# Side-chain substitutions in a minibinder against a Lysobacter TetR family regulator

The starting design is a 93-residue helical minibinder that rests mainly on its third and fourth helices against a TetR family transcriptional regulator from Lysobacter. All structures and binding effects described here are computed rather than measured.

Target sequence, possibly a single domain of the protein: MDAKDAFQEGQLTAMQWALLALIEASPSRDSICATALRGVAAHDERYRQSDHSPAVREEFLKGLHTVADLLFAPRGNT

Starting design: MSFEEESERVLRAFLEAGLTSMEAYEIAERALLELIEVVENPDVAERLRLLIPQARKLAEENPNSRKVKKVLAMMVVVKKRLAEEAEERRRRS

Folding the sequences together gives this model.
Amino acid sequence: MDAKDAFQEGQLTAMQWALLALIEASPSRDSICATALRGVAAHDERYRQSDHSPAVREEFLKGLHTVADLLFAPRGNT
Amino acid sequence: MSFEEESERVLRAFLEAGLTSMEAYEIAERALLELIEVVENPDVAERLRLLIPQARKLAEENPNSRKVKKVLAMMVVVKKRLAEEAEERRRRS
Repeated sequence: MDAKDAFQEGQLTAMQWALLALIEASPSRDSICATALRGVAAHDERYRQSDHSPAVREEFLKGLHTVADLLFAPRGNT
Repeated sequence: MSFEEESERVLRAFLEAGLTSMEAYEIAERALLELIEVVENPDVAERLRLLIPQARKLAEENPNSRKVKKVLAMMVVVKKRLAEEAEERRRRS
């Protein structure tokens, strides 16, 4: 996996965690965010401990956090 | 049937129909827009609204990506499940 593909894999992974959280914690708003961000954090840790190259890990984590921040942080990023 | 199993079934249907990522995106977009109309929680609706343009971008950038289509299939299943829950609550009121 090259660095460009790793970035998109991170984006897709964060989207999957968001969708899972909507199913798992749909009765409560705060629970949805906590559930999604918990999964994102676990995947972040898994990737930091992986045997992927440093460049692949960095790009994956950038993609992961780009989408997680977009979906769950209060910011005006345009 | 589990969320994962149901999502794989929808993904399989996309692949058997030969859909491009953008064709699958159009199905997922419609599903999420319909869900937004019925969900009561404004934060759920906001998260769904933020997902739509991200999904479009990934589908445009990756015209034949199975991984993109998998995320799009998951969106269809999320709509099915949450819309059914919202409809059940309406019937009780």

Binder L51, L58, V68, V71, M74, M75 and V78 cover a nonpolar stripe on one target helix, formed by L12, M15, L19 and I23. Binder F3 reaches target L20 and I23, while R47, L50 and Q54 meet a neighbouring target patch at L70–F72. At one edge, binder E61 hydrogen-bonds to target Q8 and binder K67 forms a salt bridge with target E9.

Each step modifies the running best, initially the starting design, and is compared with it. Substitutions always refer to the binder.

## 1. E61Q

The E61Q variant's predicted binding parallels the running best. This helix 3 residue hydrogen-bonds to target Q8 as either glutamate or glutamine. The two are similar in length and both can accept a hydrogen bond, so the charge appears dispensable. The substitution is not kept.

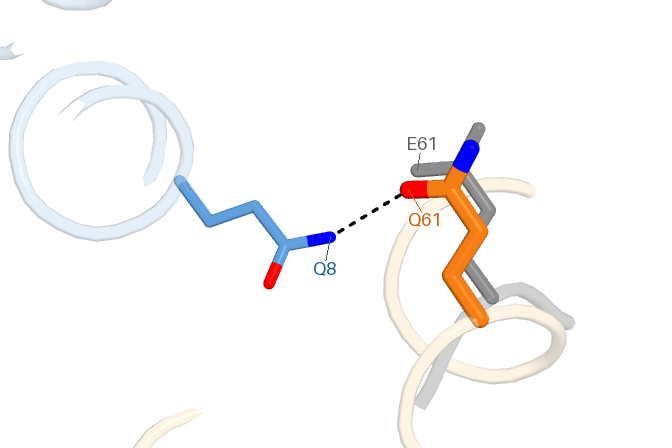
E61Q beside target Q8, with the old side chain in gray, the new one in orange and target residues in blue, as in all close-ups. Only one of the repeated predictions is pictured each time, with dashes for its possible hydrogen bonds; the text counts only contacts that most of the models share.

## 2. Q54E

Where Q54E is made, modelled affinity is preserved. The helix 3 side chain still lies against target M15 and L70, and binder L58 gains contact with M15. The packing probably relies on the methylene groups that glutamine and glutamate share. The starting design remains the running best.

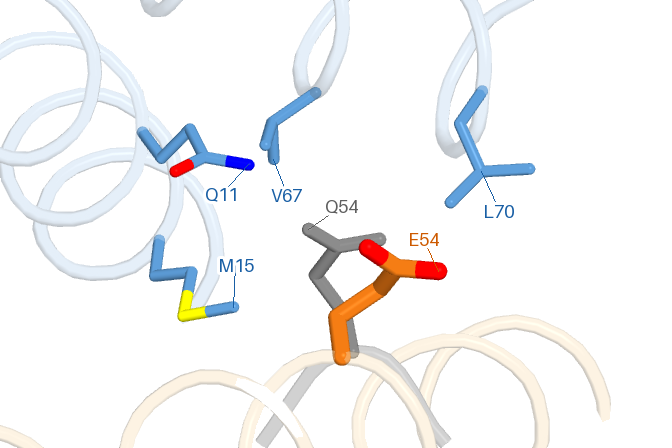
Q54E with target Q11, M15, V67 and L70.

## 3. F3Y/L50M/V71L

When introduced together, F3Y/L50M/V71L impair predicted binding. Y3 and L71 retain their predecessors' target partners, and M50 touches target L70 as well as L71. However, binder L58 loses target Q11 and binder V68 loses target L12. The larger leucine at position 71 may push this end of the interface apart, but its effect is not isolated. The set is dropped.

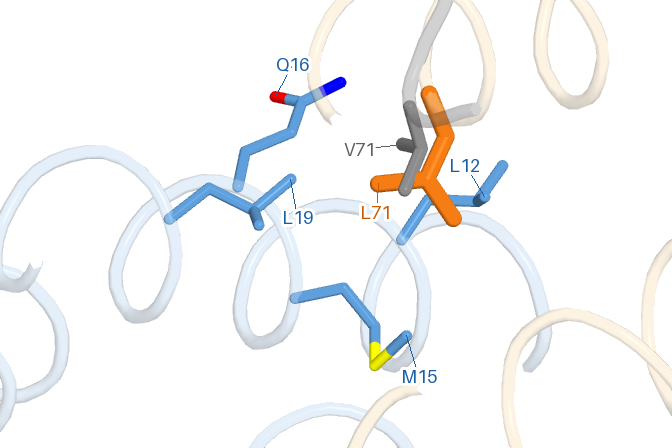
V71L with target L12, M15, Q16 and L19.

## 4. L51I/A55L/R81W

L51I/A55L/R81W counts as a large loss in predicted binding, with no reliable bound arrangement emerging. In the running best, L51 sits among target M15, L19 and L71, A55 grazes M15, and R81 lies against I23. Altered branching at 51 or added bulk at 55 or 81 could spoil the fit, although the three cannot be separated. None is retained.

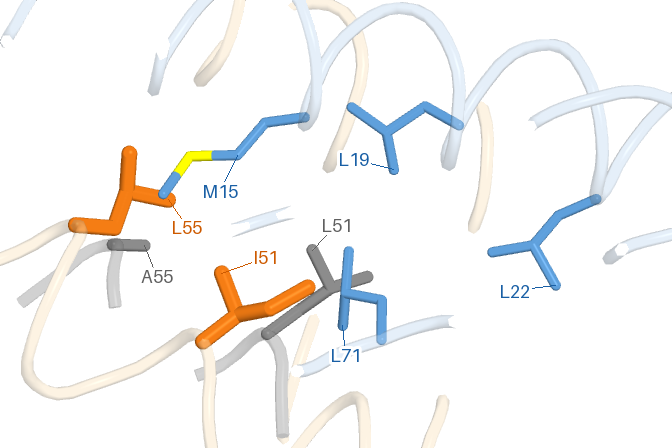
L51I and A55L with target M15, L19, L22 and L71.

## 5. K70Q/M74I/M75L

With K70Q/M74I/M75L, modelled binding drops sharply and the binder's placement becomes uncertain. All three positions lie on helix 4, where K70 only skims target Q16, M74 covers Q16 and L19, and M75 also meets L19. The flexible methionines may fit around target L19 in a way that branched side chains cannot. The variant is discarded.

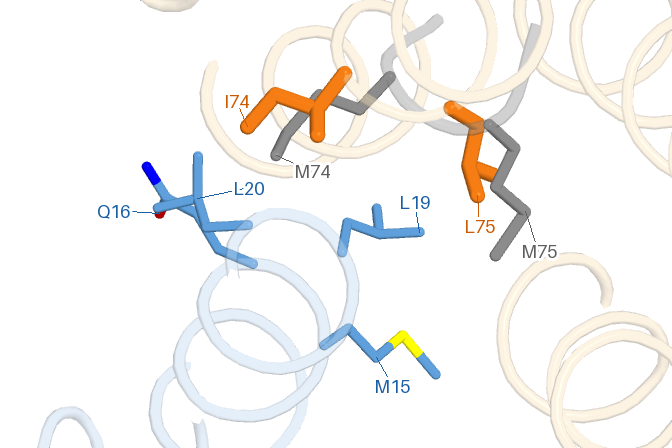
M74I and M75L with target M15, Q16, L19 and L20.

## 6. L50V/L58D/K67A

The L50V/L58D/K67A variant is predicted to underperform the running best by a wide margin, and its pose is unresolved. It shortens the side chain touching target L71, puts a carboxylate where leucine covered target Q8, Q11 and L12, and removes the charge paired with target E9. Any of these could be costly, and none is carried forward.

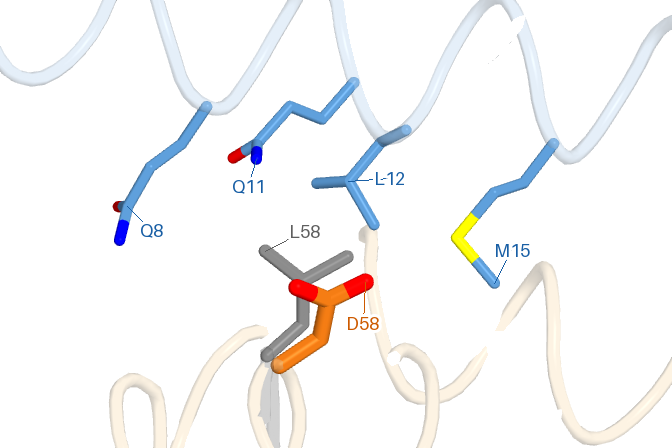
L58D overlaid on the earlier design's pose, with target Q8, Q11, L12 and M15.

## 7. F3Y/V71K/M74V

Where F3Y/V71K/M74V are made, computed affinity falls steeply, leaving no dependable model of the complex. V71 ordinarily nestles among target L12, M15 and Q16, a largely nonpolar setting that would poorly accommodate lysine's charge. Valine at 74 also has less reach toward target L19, and Y3 adds a hydroxyl near target L20 and I23. The cause is not isolated, and the running best stands.

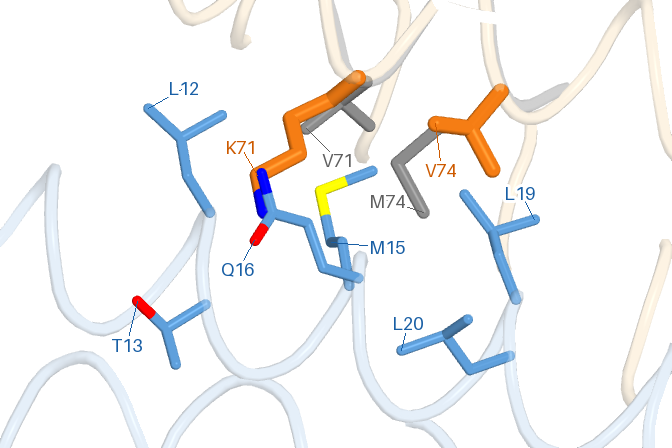
V71K and M74V overlaid on the earlier design's pose, with target L12, T13, M15, Q16, L19 and L20.

## 8. E61Y/M74I/E85S

When introduced into this binder, E61Y/M74I/E85S severely impair predicted binding, and no trustworthy pose results. E85 has no persistent target contact, whereas E61 bonds to target Q8 and M74 covers target Q16 and L19. As in steps 5 and 7, a β-branched residue at 74 accompanies a large loss, which suggests, without proving, a need for methionine's shape. The set is dropped.

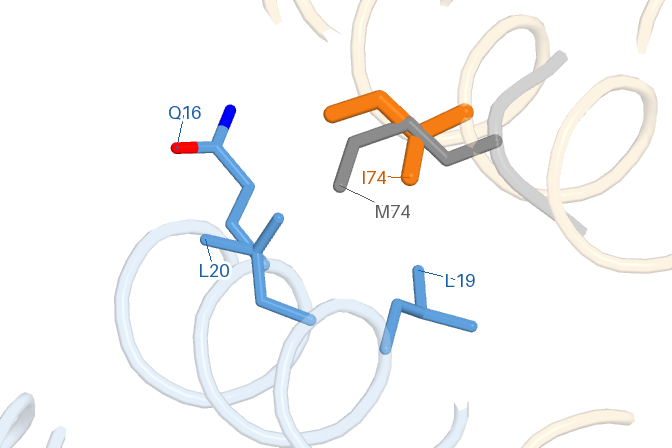
M74I with target Q16, L19 and L20.

## 9. V68L

V68L rates as neutral for predicted binding. The larger helix 4 side chain still rests on target L12, and binder L50, L58 and K67 pick up contacts with target L70, M15 and L12, respectively. The site appears to have room for leucine, but the added contacts bring no clear benefit. Valine stays.

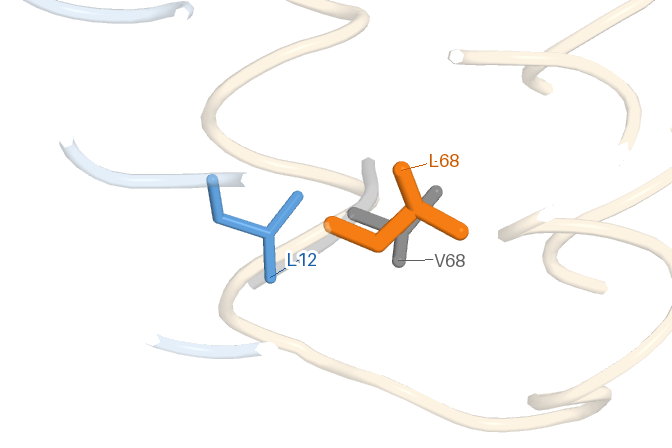
V68L beside target L12.

## 10. L50M/L58F/K67Y

With L50M/L58F/K67Y, modelled binding drops greatly and the binder has no well-defined position. Methionine replaces the leucine against target L71, a rigid ring replaces the leucine over target Q8, Q11 and L12, and tyrosine cannot form a salt bridge with target E9. The same three positions changed in step 6, so their contributions remain entangled. The variant is not kept.

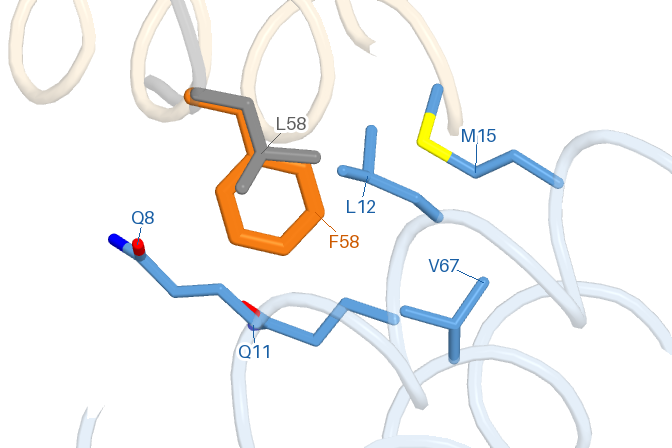
L58F overlaid on the earlier design's pose, with target Q8, Q11, L12, M15 and V67.

## 11. L48Y

The L48Y variant's predicted binding outperforms the running best. Leucine at this helix 3 position hardly reaches target L22. Tyrosine extends among target A18, L22, I32 and F72 and hydrogen-bonds to the A18 backbone, suggesting that it fills an underused hollow while satisfying its hydroxyl.

Nearby, binder L35 gains target L22, binder V44 shifts from target L22 to I32, and binder E46 forms a salt bridge with target R75, while binder L50 loses target L71. This variant becomes the running best.

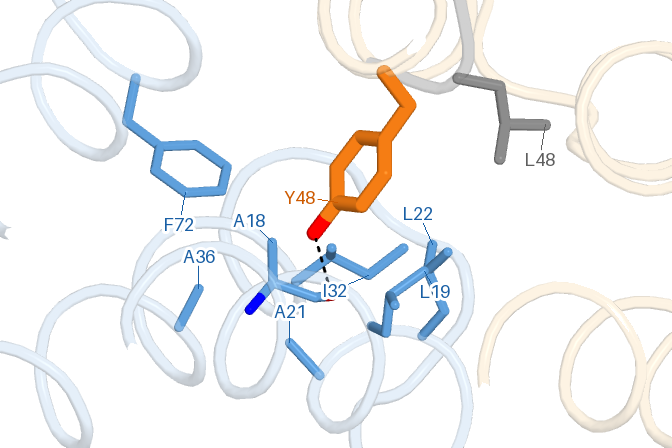
L48Y with target A18, L19, A21, L22, I32, A36 and F72.

## 12. E37A/Y48L/L50K

Where E37A/Y48L/L50K are made, predicted affinity falls markedly. Position 37 makes no lasting target contact in either form, and K50 stays against target L70 while adding a hydrogen bond to its backbone. Restoring L48 gives up the tyrosine's packing and hydrogen bond, and the neighbouring gains at binder L35, V44 and E46 disappear too. That reversal probably contributes to the loss, which a new contact between binder L82 and target I23 does not offset. The set is discarded.

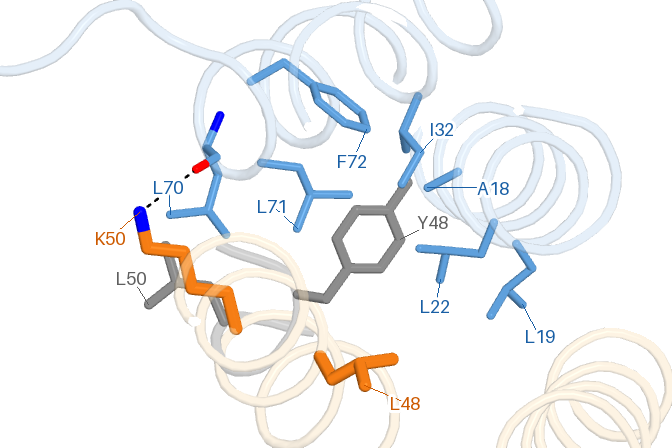
Y48L and L50K with target A18, L19, L22, I32, L70, L71 and F72.

## 13. R47I/L50K/E61Q

When introduced together, R47I/L50K/E61Q improve predicted binding. R47 hydrogen-bonds to the backbone of target L71 and A73 but lies close to the like-charged target R75. Isoleucine gives up those bonds, keeps contact with target F72 and presumably relieves the repulsion. K50 bonds to the target L70 backbone and lies against L71, while Q61 retains target Q8.

Binder L51 gains target L19, although the E46 salt bridge and some packing by binder L35 and Y48 are lost. E61Q was neutral alone, pointing tentatively to positions 47 and 50. All three substitutions enter the running best.

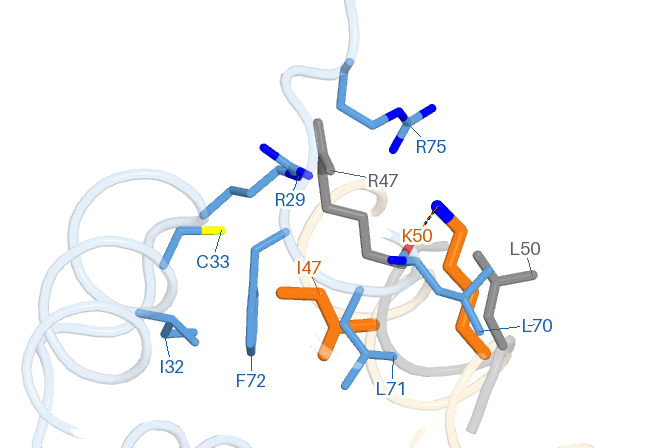
R47I and L50K with target R29, I32, C33, L70, L71, F72 and R75.

## 14. A13R/N41L/K67R

A13R/N41L/K67R counts as a gain in predicted binding. R67 keeps the salt bridge with target E9, adds packing on L12 and hydrogen-bonds to Q16, consistent with arginine's longer reach and broader bonding group. In a binder loop, L41 settles against target P27, which asparagine only brushed. Position 13 remains off the interface.

Binder D43 gains contact with target S28 and a bond to the R29 backbone, and binder V44 regains target L22, while K50 loses its backbone bond. The credit cannot be divided, and all three are carried forward.

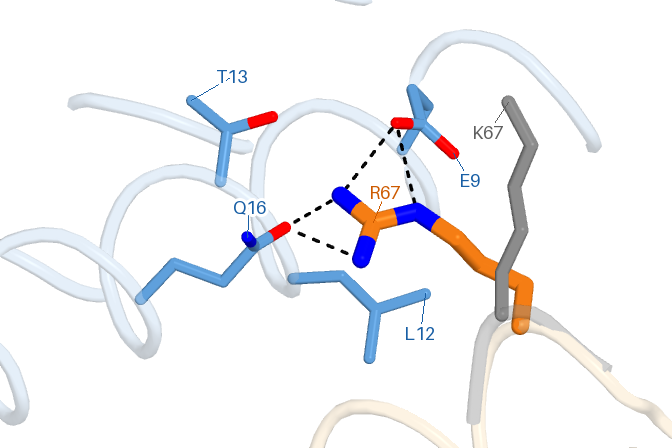
K67R with target E9, L12, T13 and Q16.

## 15. Q54L

With Q54L, modelled binding holds steady. Leucine keeps target M15 and L70 and additionally reaches target V67 and L71. Binder L58 gains target M15, but binder E46 loses a salt bridge with target R75 that is present again in the running best. These changes may offset one another, or position 54 may simply be permissive, as step 2 suggests. Glutamine is retained.

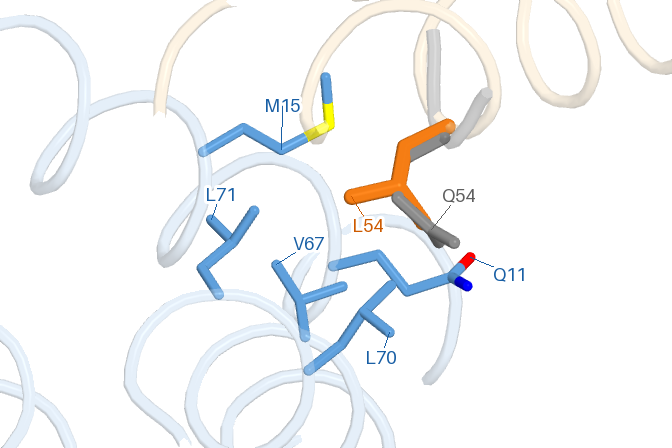
Q54L with target Q11, M15, V67, L70 and L71.

## 16. S21D

The S21D variant's computed binding matches the running best. Neither serine nor aspartate at this helix 2 position makes sustained contact with the target, so the added charge probably has little to act on. The substitution is not adopted.

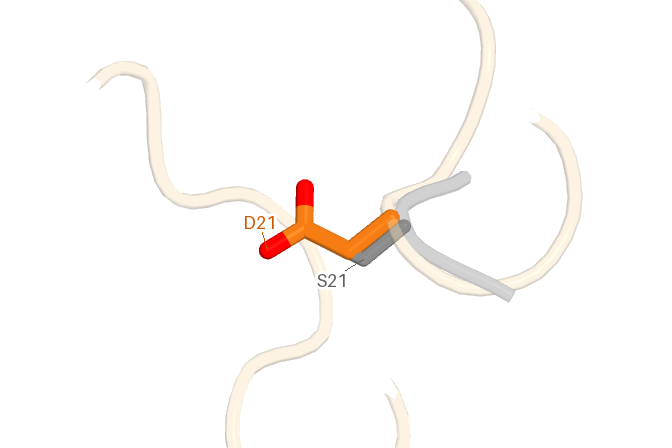
S21D, with no target residue close enough to be drawn.

## 17. Y48L/Q54L/R67K

Where Y48L/Q54L/R67K are made, predicted affinity is preserved. L48 scarcely meets target L22, L54 adds target V67, and K67 keeps target E9 but loses L12 and Q16. Elsewhere, binder I47 gains target I32 and K50 recovers its backbone bond, while binder D43, V44 and E46 shed contacts.

Unlike in step 12, removing the tyrosine accompanies no clear loss. By now Y48 packs only against target L22, so its value may depend on its surroundings, or L54 may compensate. The running best is unchanged.

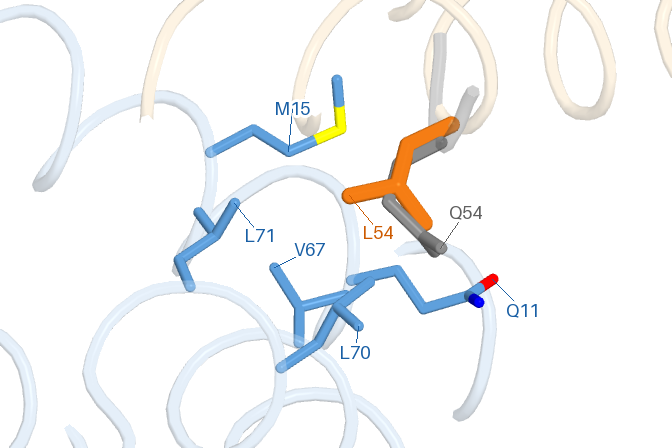
Q54L with target Q11, M15, V67, L70 and L71.

## 18. A55E

When introduced alone, A55E strongly impairs predicted binding. Both residues only graze target M15, yet binder D43, I47 and L51 lose target S28, F72 and L19, respectively. The local contact does not explain the effect. A larger, charged side chain may displace helix 3, and a need for small size would also fit the loss with A55L in step 4. Alanine stays.

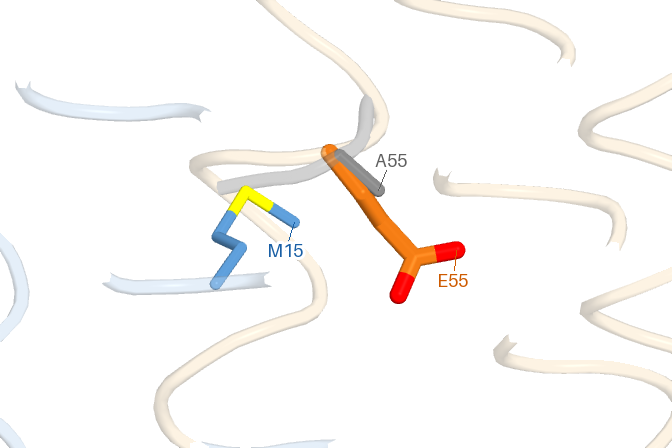
A55E beside target M15.

## 19. Q61N/R67K/V71P

Q61N/R67K/V71P rates as a loss for predicted binding. The shorter N61 no longer reaches target Q8, K67 gives up target L12 and Q16, and P71 keeps target L12 and M15 but loses Q16. Binder N62 also loses its bond to target Q8, and binder Q54 loses target M15. Proline may additionally distort helix 4. Since R67K occurred in a neutral variant in step 17, the other two are likelier causes. The set is not kept.

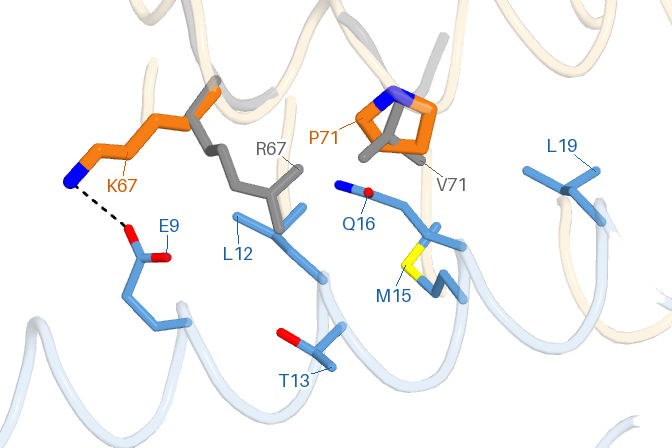
V71P and R67K with target E9, L12, T13, M15, Q16 and L19.

## Final design and the target's preferences

The best design overall is that of step 14, carrying A13R/N41L/R47I/Y48/L50K/E61Q/K67R, where Y48 comes from L48Y. It is predicted to bind far better than the starting design, with a confidently modelled interface.

Final design: MSFEEESERVLRRFLEAGLTSMEAYEIAERALLELIEVVELPDVAEIYRKLIPQARKLAEQNPNSRRVKKVLAMMVVVKKRLAEEAEERRRRS

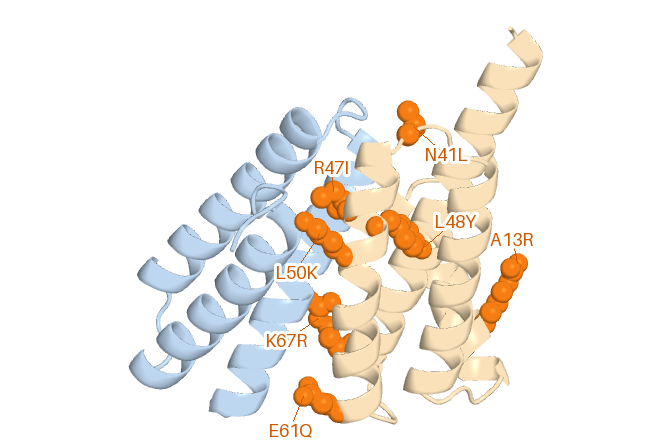
The final complex, with the target in pale blue, the binder in pale orange and side chains that differ from the start as orange spheres.

The predictions favor a closely fitted nonpolar face over target L12, M15, L19 and I23, supplied by binder F3, L51, L58, V71, M74, M75 and V78. Every variant that replaces one of these fares worse, although always with several substitutions at once. Toward target L22, P27 and F72, the favored design offers leucine at 41, isoleucine at 47 and tyrosine at 48, the last being the only gain shown in isolation, albeit a context-dependent one.

At the edges, the predictions favor a side chain at 61 long enough to hydrogen-bond to target Q8, and a positive charge at 67 facing target E9. Binder D43 and E46 complement the region around target R29 and R75, and K50 lies against target L71. Position 54 accepts glutamine, glutamate or leucine, and position 68 accepts valine or leucine.

The clearest change to avoid is glutamate in place of the small A55. More tentatively, the predictions disfavor charged or aromatic residues at 58, β-branching at 74, and leucine, lysine or proline at 71.